Swap by swap: a nanobody against a nitrogenase beta subunit

The target was the nitrogenase molybdenum-iron protein subunit beta from Lacrimispora, possibly just one domain of it. Its site comprised helical surfaces and neighbouring loops, rich in charged side chains.

Target sequence: MKNQKRKRVGARRKKEYSRREGLHRLLDLVLDINGINRRDHEITGNLPTAFFDFSGHTAAAHMRVYTSGWGSGQDHEWCCDVWEDGDINEAIKQLEKLKFDLRSGANEPT

Starting nanobody (VHH): QVQLQESGGGLVQPGGSLRLSCIASGRTDSISVMGWFRQVPGKERTFVSGIIFFDDSTYYVNSVKGRFTISRDRAKNTVYLQMNSLKPEDTAVYYCAADTEYSRELYWGQGTQVTVSS

Here is the predicted structure of the unmutated complex.
């Protein structure tokens, strides 16, 4: 829905995502955290490793992050699940927070 | 692109207060999160506080909770860090940072020095 009369676009809250837009945004955030290149502790060390899974059966998104790098036998330190009726904007907010926190001076080689 | 300019640093005694400001300019409509990091010479830059533009929710590293408050003025594209009950271990260069929906990397200010010394 659009309202252009007398609106102060820059003073409004950040855009709320539709579910489809929100799923795209979640994947974008996962890719921002992980990057698009392979993660291998022997090669990429402590760089964050992120996983995104969408279950076609339940229409749920599942995200997991190894904030200190992925390794065999290690568990993730962070996870978020968004069920069909879940609050996708809350999930986006949590992942935005994680991405911001993880950027304390560390950058992946590209 | 987004440009950030910090101000408000200085020298203060333990127990004192300072208010840092960060003005954002450029493509500010894409900003998703802004916040503050700090760096002591010889160490990596570490997170201090953030504000999420979606709903203005705030969060803090444990060592500053109850003492620091982040806020923003949406009309001025400015984020503030009110620092109360300052301690010598808060001494650092404070950097404003912004994340956007368009880029993987953060945008950084040039930093402002905060020194807490008796």

Numbering runs sequentially along each chain, not by an antibody scheme. All structures and binding effects here were computed, and none was measured.

The starting nanobody touched the target with all three binding loops (CDR1, CDR2 and CDR3) and part of its framework. Each candidate made one swap in the baseline, the best design up to that point, and was compared with it.

Candidate 1. S32A was predicted to leave binding about the same. The binder's CDR1 serine had only grazed target Arg25 and Glu96, whereas alanine rested against Glu96. The hydroxyl apparently contributed little in this setting, and the baseline kept serine.

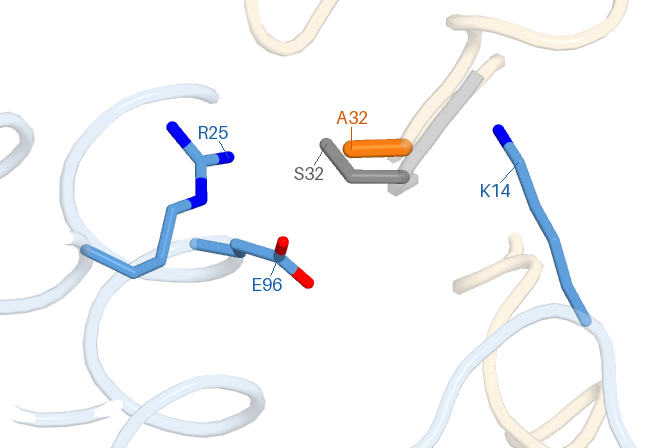
S32A beside target Arg25 and Glu96, with the old side chain in gray, the new one in orange and target residues in blue. Each close-up shows one of several predicted models, with close polar atoms joined by dashes; the text goes by what most predictions agree on, which may be fewer bonds.

Candidate 2. Y59Q was predicted to impair binding severely. In CDR2, Tyr59 had lain against target Lys97 and Asp101 and hydrogen-bonded to the aspartate. Glutamine can also form hydrogen bonds, but lacks the broad ring that probably supported this packing. No reliable pose emerged, and tyrosine stayed.

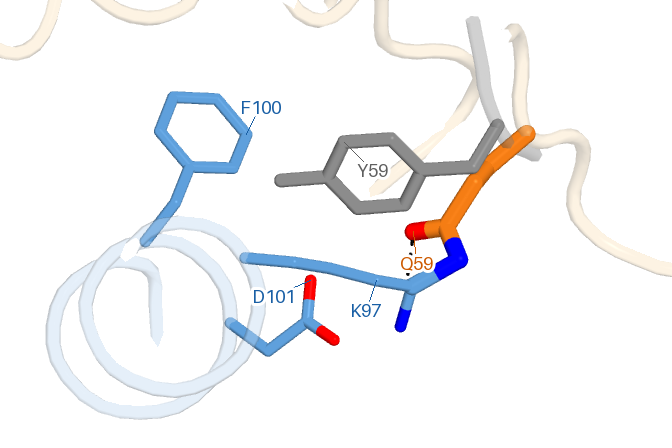
Y59Q with target Lys97, Phe100 and Asp101.

Candidate 3. With S57L, binding was predicted to be greatly impaired. This CDR2 serine had only brushed target Lys93, and the leucine variant could not be placed with confidence. Crowding was one possibility, though so light a contact did not explain the loss. Serine was retained.

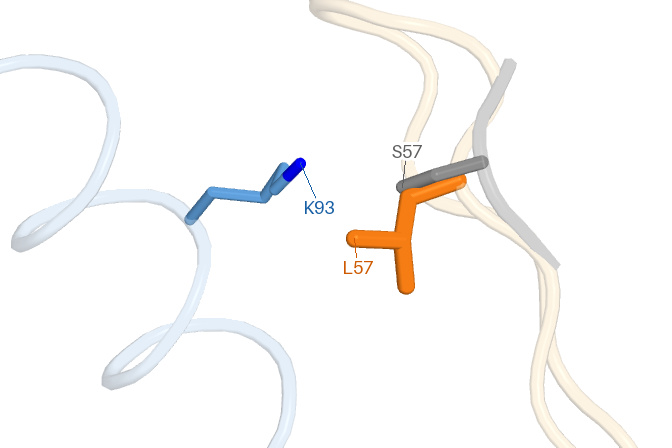
S57L near target Lys93, with the variant laid onto the earlier design's pose.

Candidate 4. E101R was predicted to improve binding. In CDR3, Glu101 had hydrogen-bonded to target Tyr17 and packed against Arg25, but sat near the similarly charged Glu96. Arginine still packed against Arg25, despite their shared charge, and formed a salt bridge with target Asp28. The pose shifted, and binder Asp99 gained a salt bridge with target Arg103. A better match to the nearby acids plausibly helped, and this became the baseline.

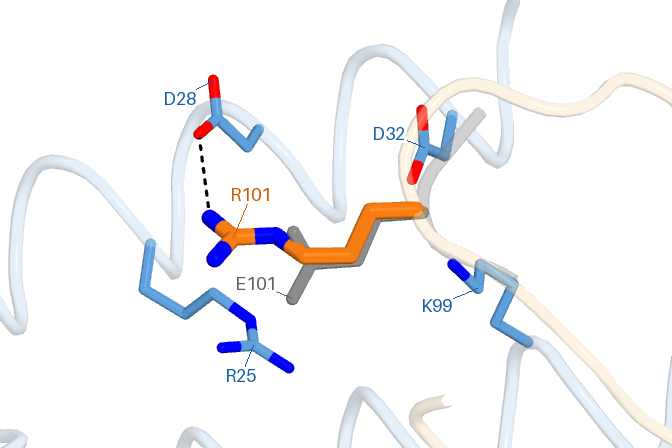
E101R with target Arg25, Asp28 and Asp32, the old binder laid onto the new pose.

Candidate 5. F54L made no appreciable difference to predicted binding. The CDR2 phenylalanine had touched target Tyr17 and Asn89; leucine kept both and reached Lys15, Ile92 and Lys93. Meanwhile, binder Asp99 lost its salt bridge to target Arg103. An aromatic ring seemed dispensable here, but wider contact brought no net gain, so Phe54 remained.

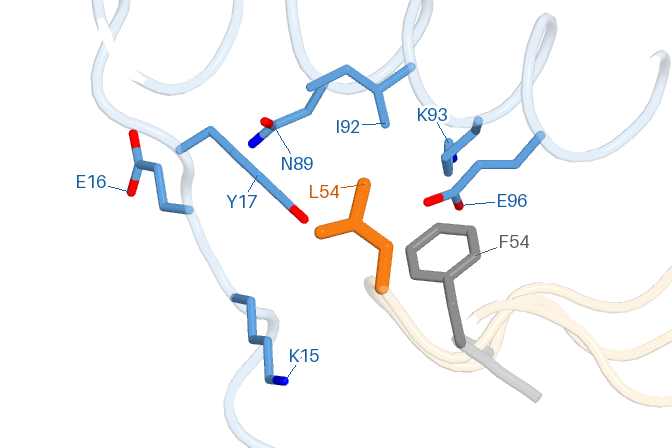
F54L among target Lys15, Tyr17, Asn89, Ile92 and Lys93.

Candidate 6. For R104N, the prediction was essentially unchanged binding. In the baseline pose, this CDR3 arginine had only skimmed target Arg103, and asparagine did likewise. The long, charged side chain appeared to add little, and the swap was not adopted.

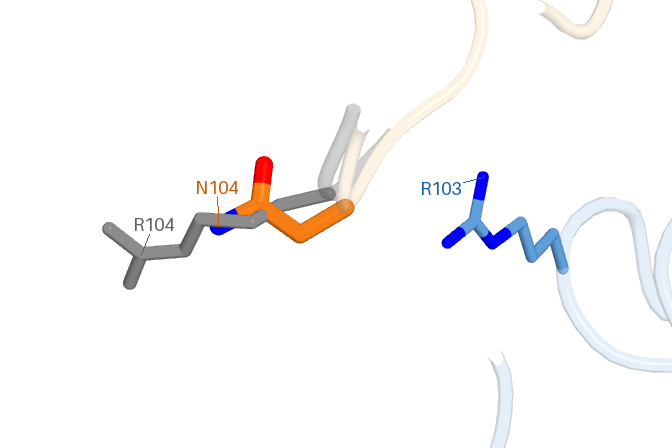
R104N beside target Arg103.

Candidate 7. R101I was predicted to impair binding. Isoleucine preserved the packing against target Arg25 but could not replace the salt bridge to Asp28. The pose moved, and binder Asp99 lost its contacts with target Phe100 and Arg103. Since arginine had outperformed both glutamate and isoleucine, its charge and reach probably mattered, and it stayed.

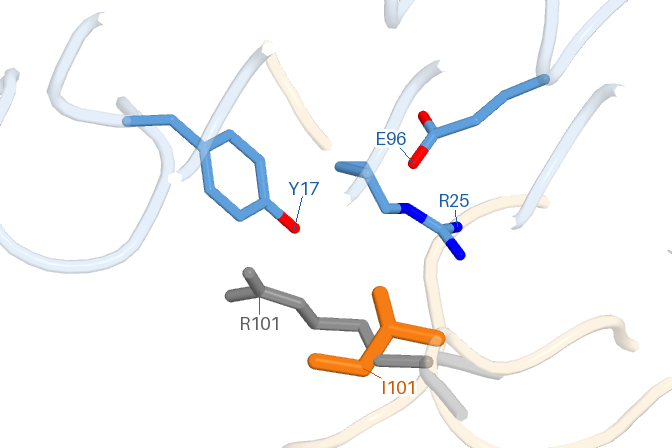
R101I with target Tyr17, Arg25 and Glu96, the old binder laid onto the new pose.

Candidate 8. Adding a hydroxyl through F54Y was predicted to impair binding. Tyrosine kept the packing against target Tyr17 and Asn89 and added a hydrogen bond to Asn89, while the pose shifted. These contacts did not account for the decline, although leucine's acceptability suggested a preference for nonpolar side chains. The baseline stood.

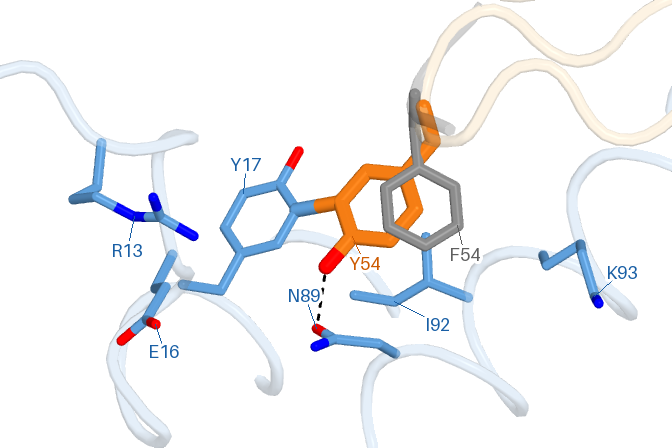
F54Y with target Tyr17, Asn89 and their neighbours.

Candidate 9. Y59I was predicted to impair binding sharply. The binder's tyrosine had packed on target Lys97 and hydrogen-bonded to Asp101; with isoleucine, no trustworthy pose was found. Neither a polar nor a branched hydrophobic replacement had served, pointing to a need for the tyrosine's shape. It was kept.

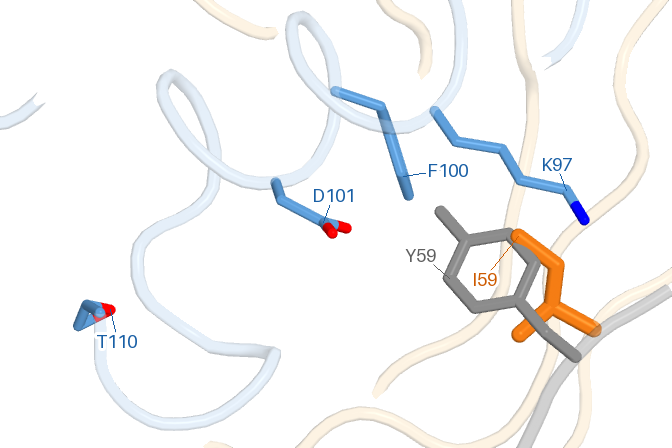
Y59I with target Lys97, Phe100 and Asp101.

Candidate 10. V33I left predicted binding much as it was. The CDR1 valine had touched target Glu96 and Phe100, while isoleucine touched only Phe100. Either branched side chain seemed adequate against that ring, and valine remained.

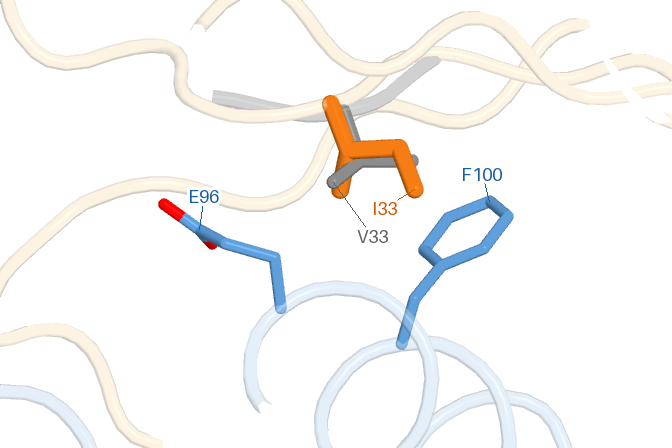
V33I beside target Glu96 and Phe100.

Candidate 11. A large impairment of binding was predicted for L106F. In CDR3, Leu106 had nestled against target Phe100, Arg103 and Ser104. The phenylalanine variant had no dependable pose, perhaps because a larger, rigid ring could not fit that space. Leucine stayed.

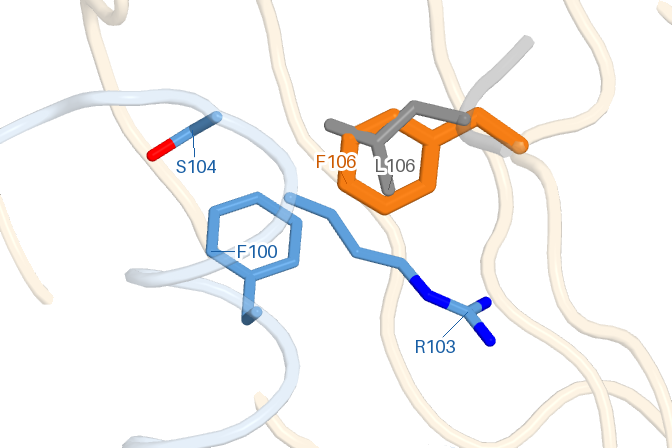
L106F with target Phe100, Arg103 and Ser104.

Candidate 12. Y102R was predicted to improve binding. The CDR3 tyrosine had packed against and hydrogen-bonded to target Asp28. Arginine formed a salt bridge with that aspartate instead, while the backbone hydrogen bond to target Asp32 persisted. A positive charge likely suited this acidic patch better than a neutral hydroxyl. The baseline now carried E101R/Y102R.

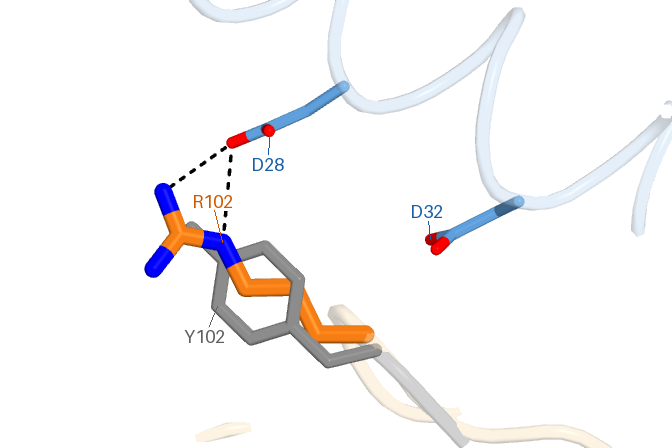
Y102R facing target Asp28 and Asp32.

Candidate 13. D99E was predicted to impair binding markedly. In CDR3, Asp99 had packed against target Phe100 and formed a salt bridge with Arg103. Glutamate, one methylene longer, paired with target Lys99 instead and hydrogen-bonded to the Phe100 backbone. Binder Ser103 also traded its backbone bond to target Arg103 for one to Lys99. The extra length may have disturbed the loop's fit despite preserving charge, and aspartate was retained.

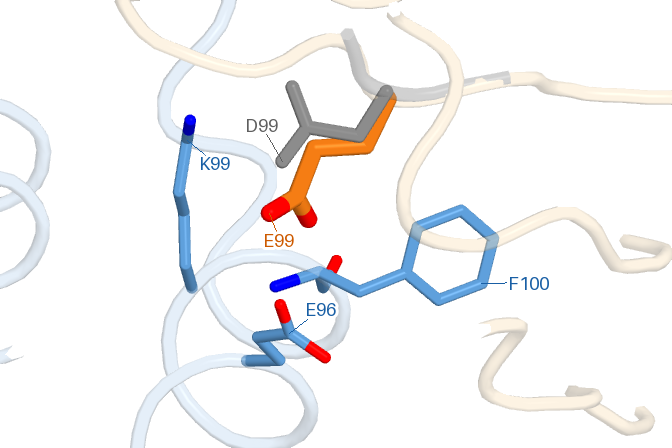
D99E with target Glu96, Lys99 and Phe100, the old binder laid onto the new pose.

Candidate 14. L106S was predicted to have little effect on binding. Serine gave up leucine's packing on target Phe100, Arg103 and Ser104, only grazing Arg103. The pose adjusted, and binder framework residue Phe47 met target Phe100, possibly compensating. Position 106 thus seemed to tolerate shrinking better than enlargement. The baseline kept leucine.

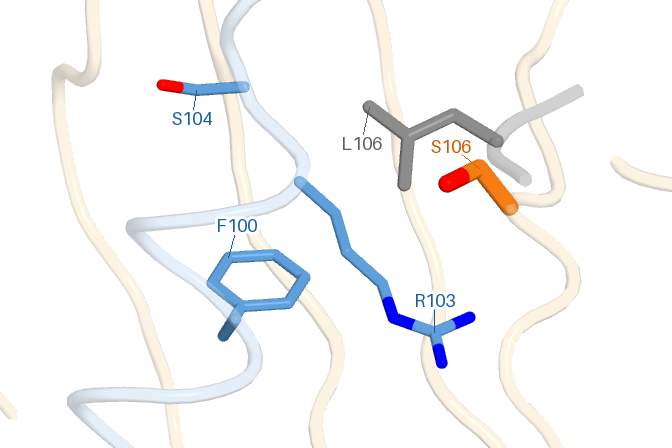
L106S with target Phe100, Arg103 and Ser104.

Candidate 15. R104I was predicted to impair binding. Where arginine had hardly touched the target, isoleucine packed against target Asp32 and made a backbone hydrogen bond to Arg103. In the shifted pose, however, binder Ser103 lost its hydrogen bonds to target Arg103. Given that asparagine had been tolerated, a branched hydrophobic residue may have unsettled the loop. The swap was dropped.

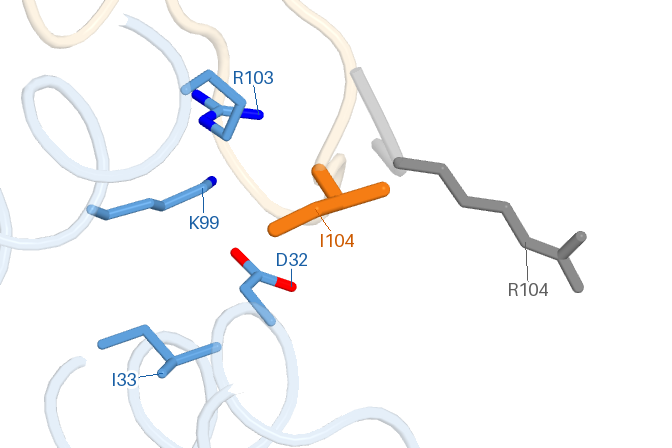
R104I with target Asp32, Lys99 and Arg103.

Candidate 16. Binding was predicted to be impaired by S103T. The binder's CDR3 serine had hydrogen-bonded to target Arg103 through both backbone and side chain. Threonine instead made a backbone bond to target Lys99, and binder Asp99 switched its salt bridge from Arg103 to Lys99 as the pose moved. The added methyl group perhaps fitted this geometry poorly, and serine remained.

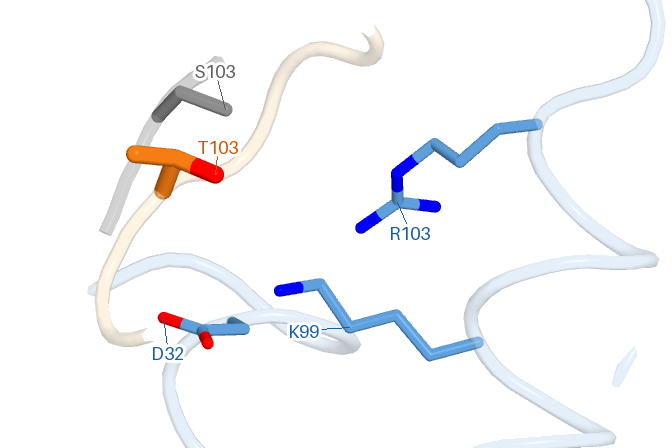
S103T with target Asp32, Lys99 and Arg103.

Candidate 17. D55Y was predicted to improve binding. In CDR2, Asp55 had packed against target Lys93 and formed a salt bridge with it. Tyrosine surrendered the bridge but spread across target Tyr17, Asn89, Ile92 and Lys93, hydrogen-bonding to the backbone and side chain of Asn89. That broader fit probably outweighed the lost charge pair. Elsewhere, binder Glu44 gained a hydrogen bond to target Asn107, and binder Tyr59 lost its bond to target Asp101, suggesting that its ring mattered more than that bond. This became the baseline.

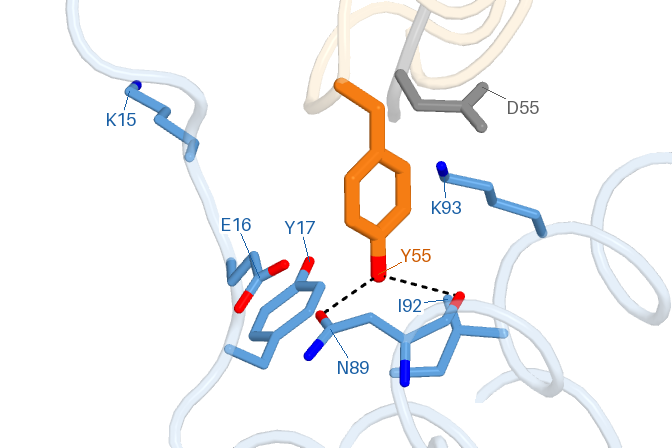
D55Y among target Tyr17, Asn89, Ile92 and Lys93.

Candidate 18. Y55V was predicted to impair binding. Valine still packed against target Asn89, Ile92 and Lys93, but lost the contact with Tyr17 and the hydrogen bonds to Asn89. Hydrophobic contact alone apparently could not match tyrosine's reach and polar tip, so Tyr55 stayed.

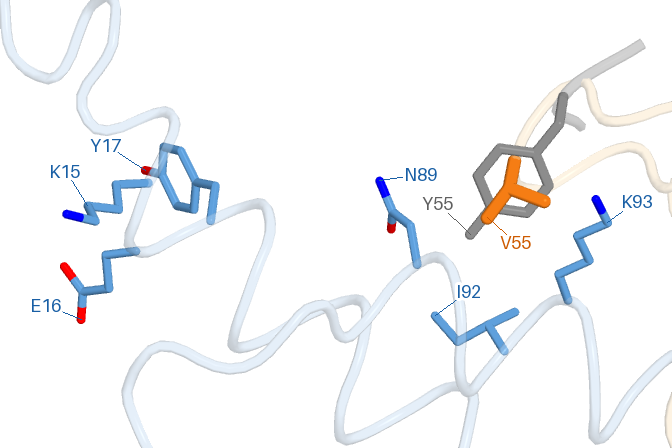
Y55V among target Tyr17, Asn89, Ile92 and Lys93.

The best design overall carried D55Y/E101R/Y102R. It had a confidently modelled interface and was predicted to bind far better than the starting nanobody.

Final sequence: QVQLQESGGGLVQPGGSLRLSCIASGRTDSISVMGWFRQVPGKERTFVSGIIFFYDSTYYVNSVKGRFTISRDRAKNTVYLQMNSLKPEDTAVYYCAADTRRSRELYWGQGTQVTVSS

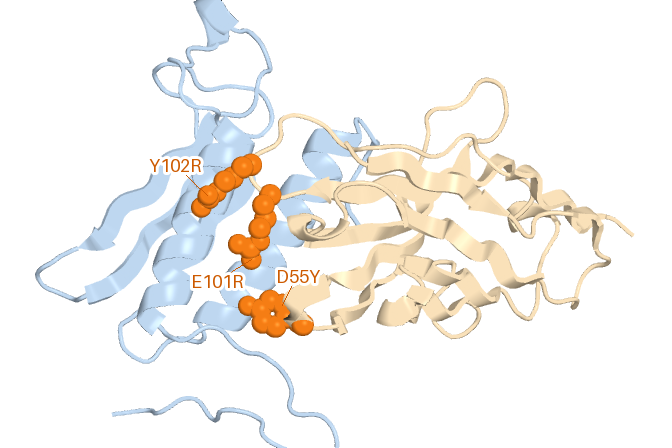
The final complex, with the target in pale blue, the binder in pale orange and the side chains changed by D55Y/E101R/Y102R as orange spheres.

Against this target, the predictions favored a nonpolar surface around target Phe100, supplied by binder Val33, Phe37, Phe47, Ala97 and Leu106. They also favored arginine at binder positions 101 and 102. In the final model, Arg102 held the salt bridge to target Asp28, while Arg101 packed against target Arg25 and hydrogen-bonded to Tyr17. Next to these, short polar side chains were preferred: binder Asp99 paired with target Lys99 and Arg103, and binder Ser103 hydrogen-bonded to target Arg103.

In CDR2, the predictions favored tyrosine at 55 to cover the patch around target Asn89, tyrosine at 59 against target Lys97, and phenylalanine or leucine at 54. They argued most strongly against replacing binder Tyr59 or adding bulk at binder positions 57, 99 and 106, and also against tyrosine at 54, threonine at 103 and isoleucine at 104.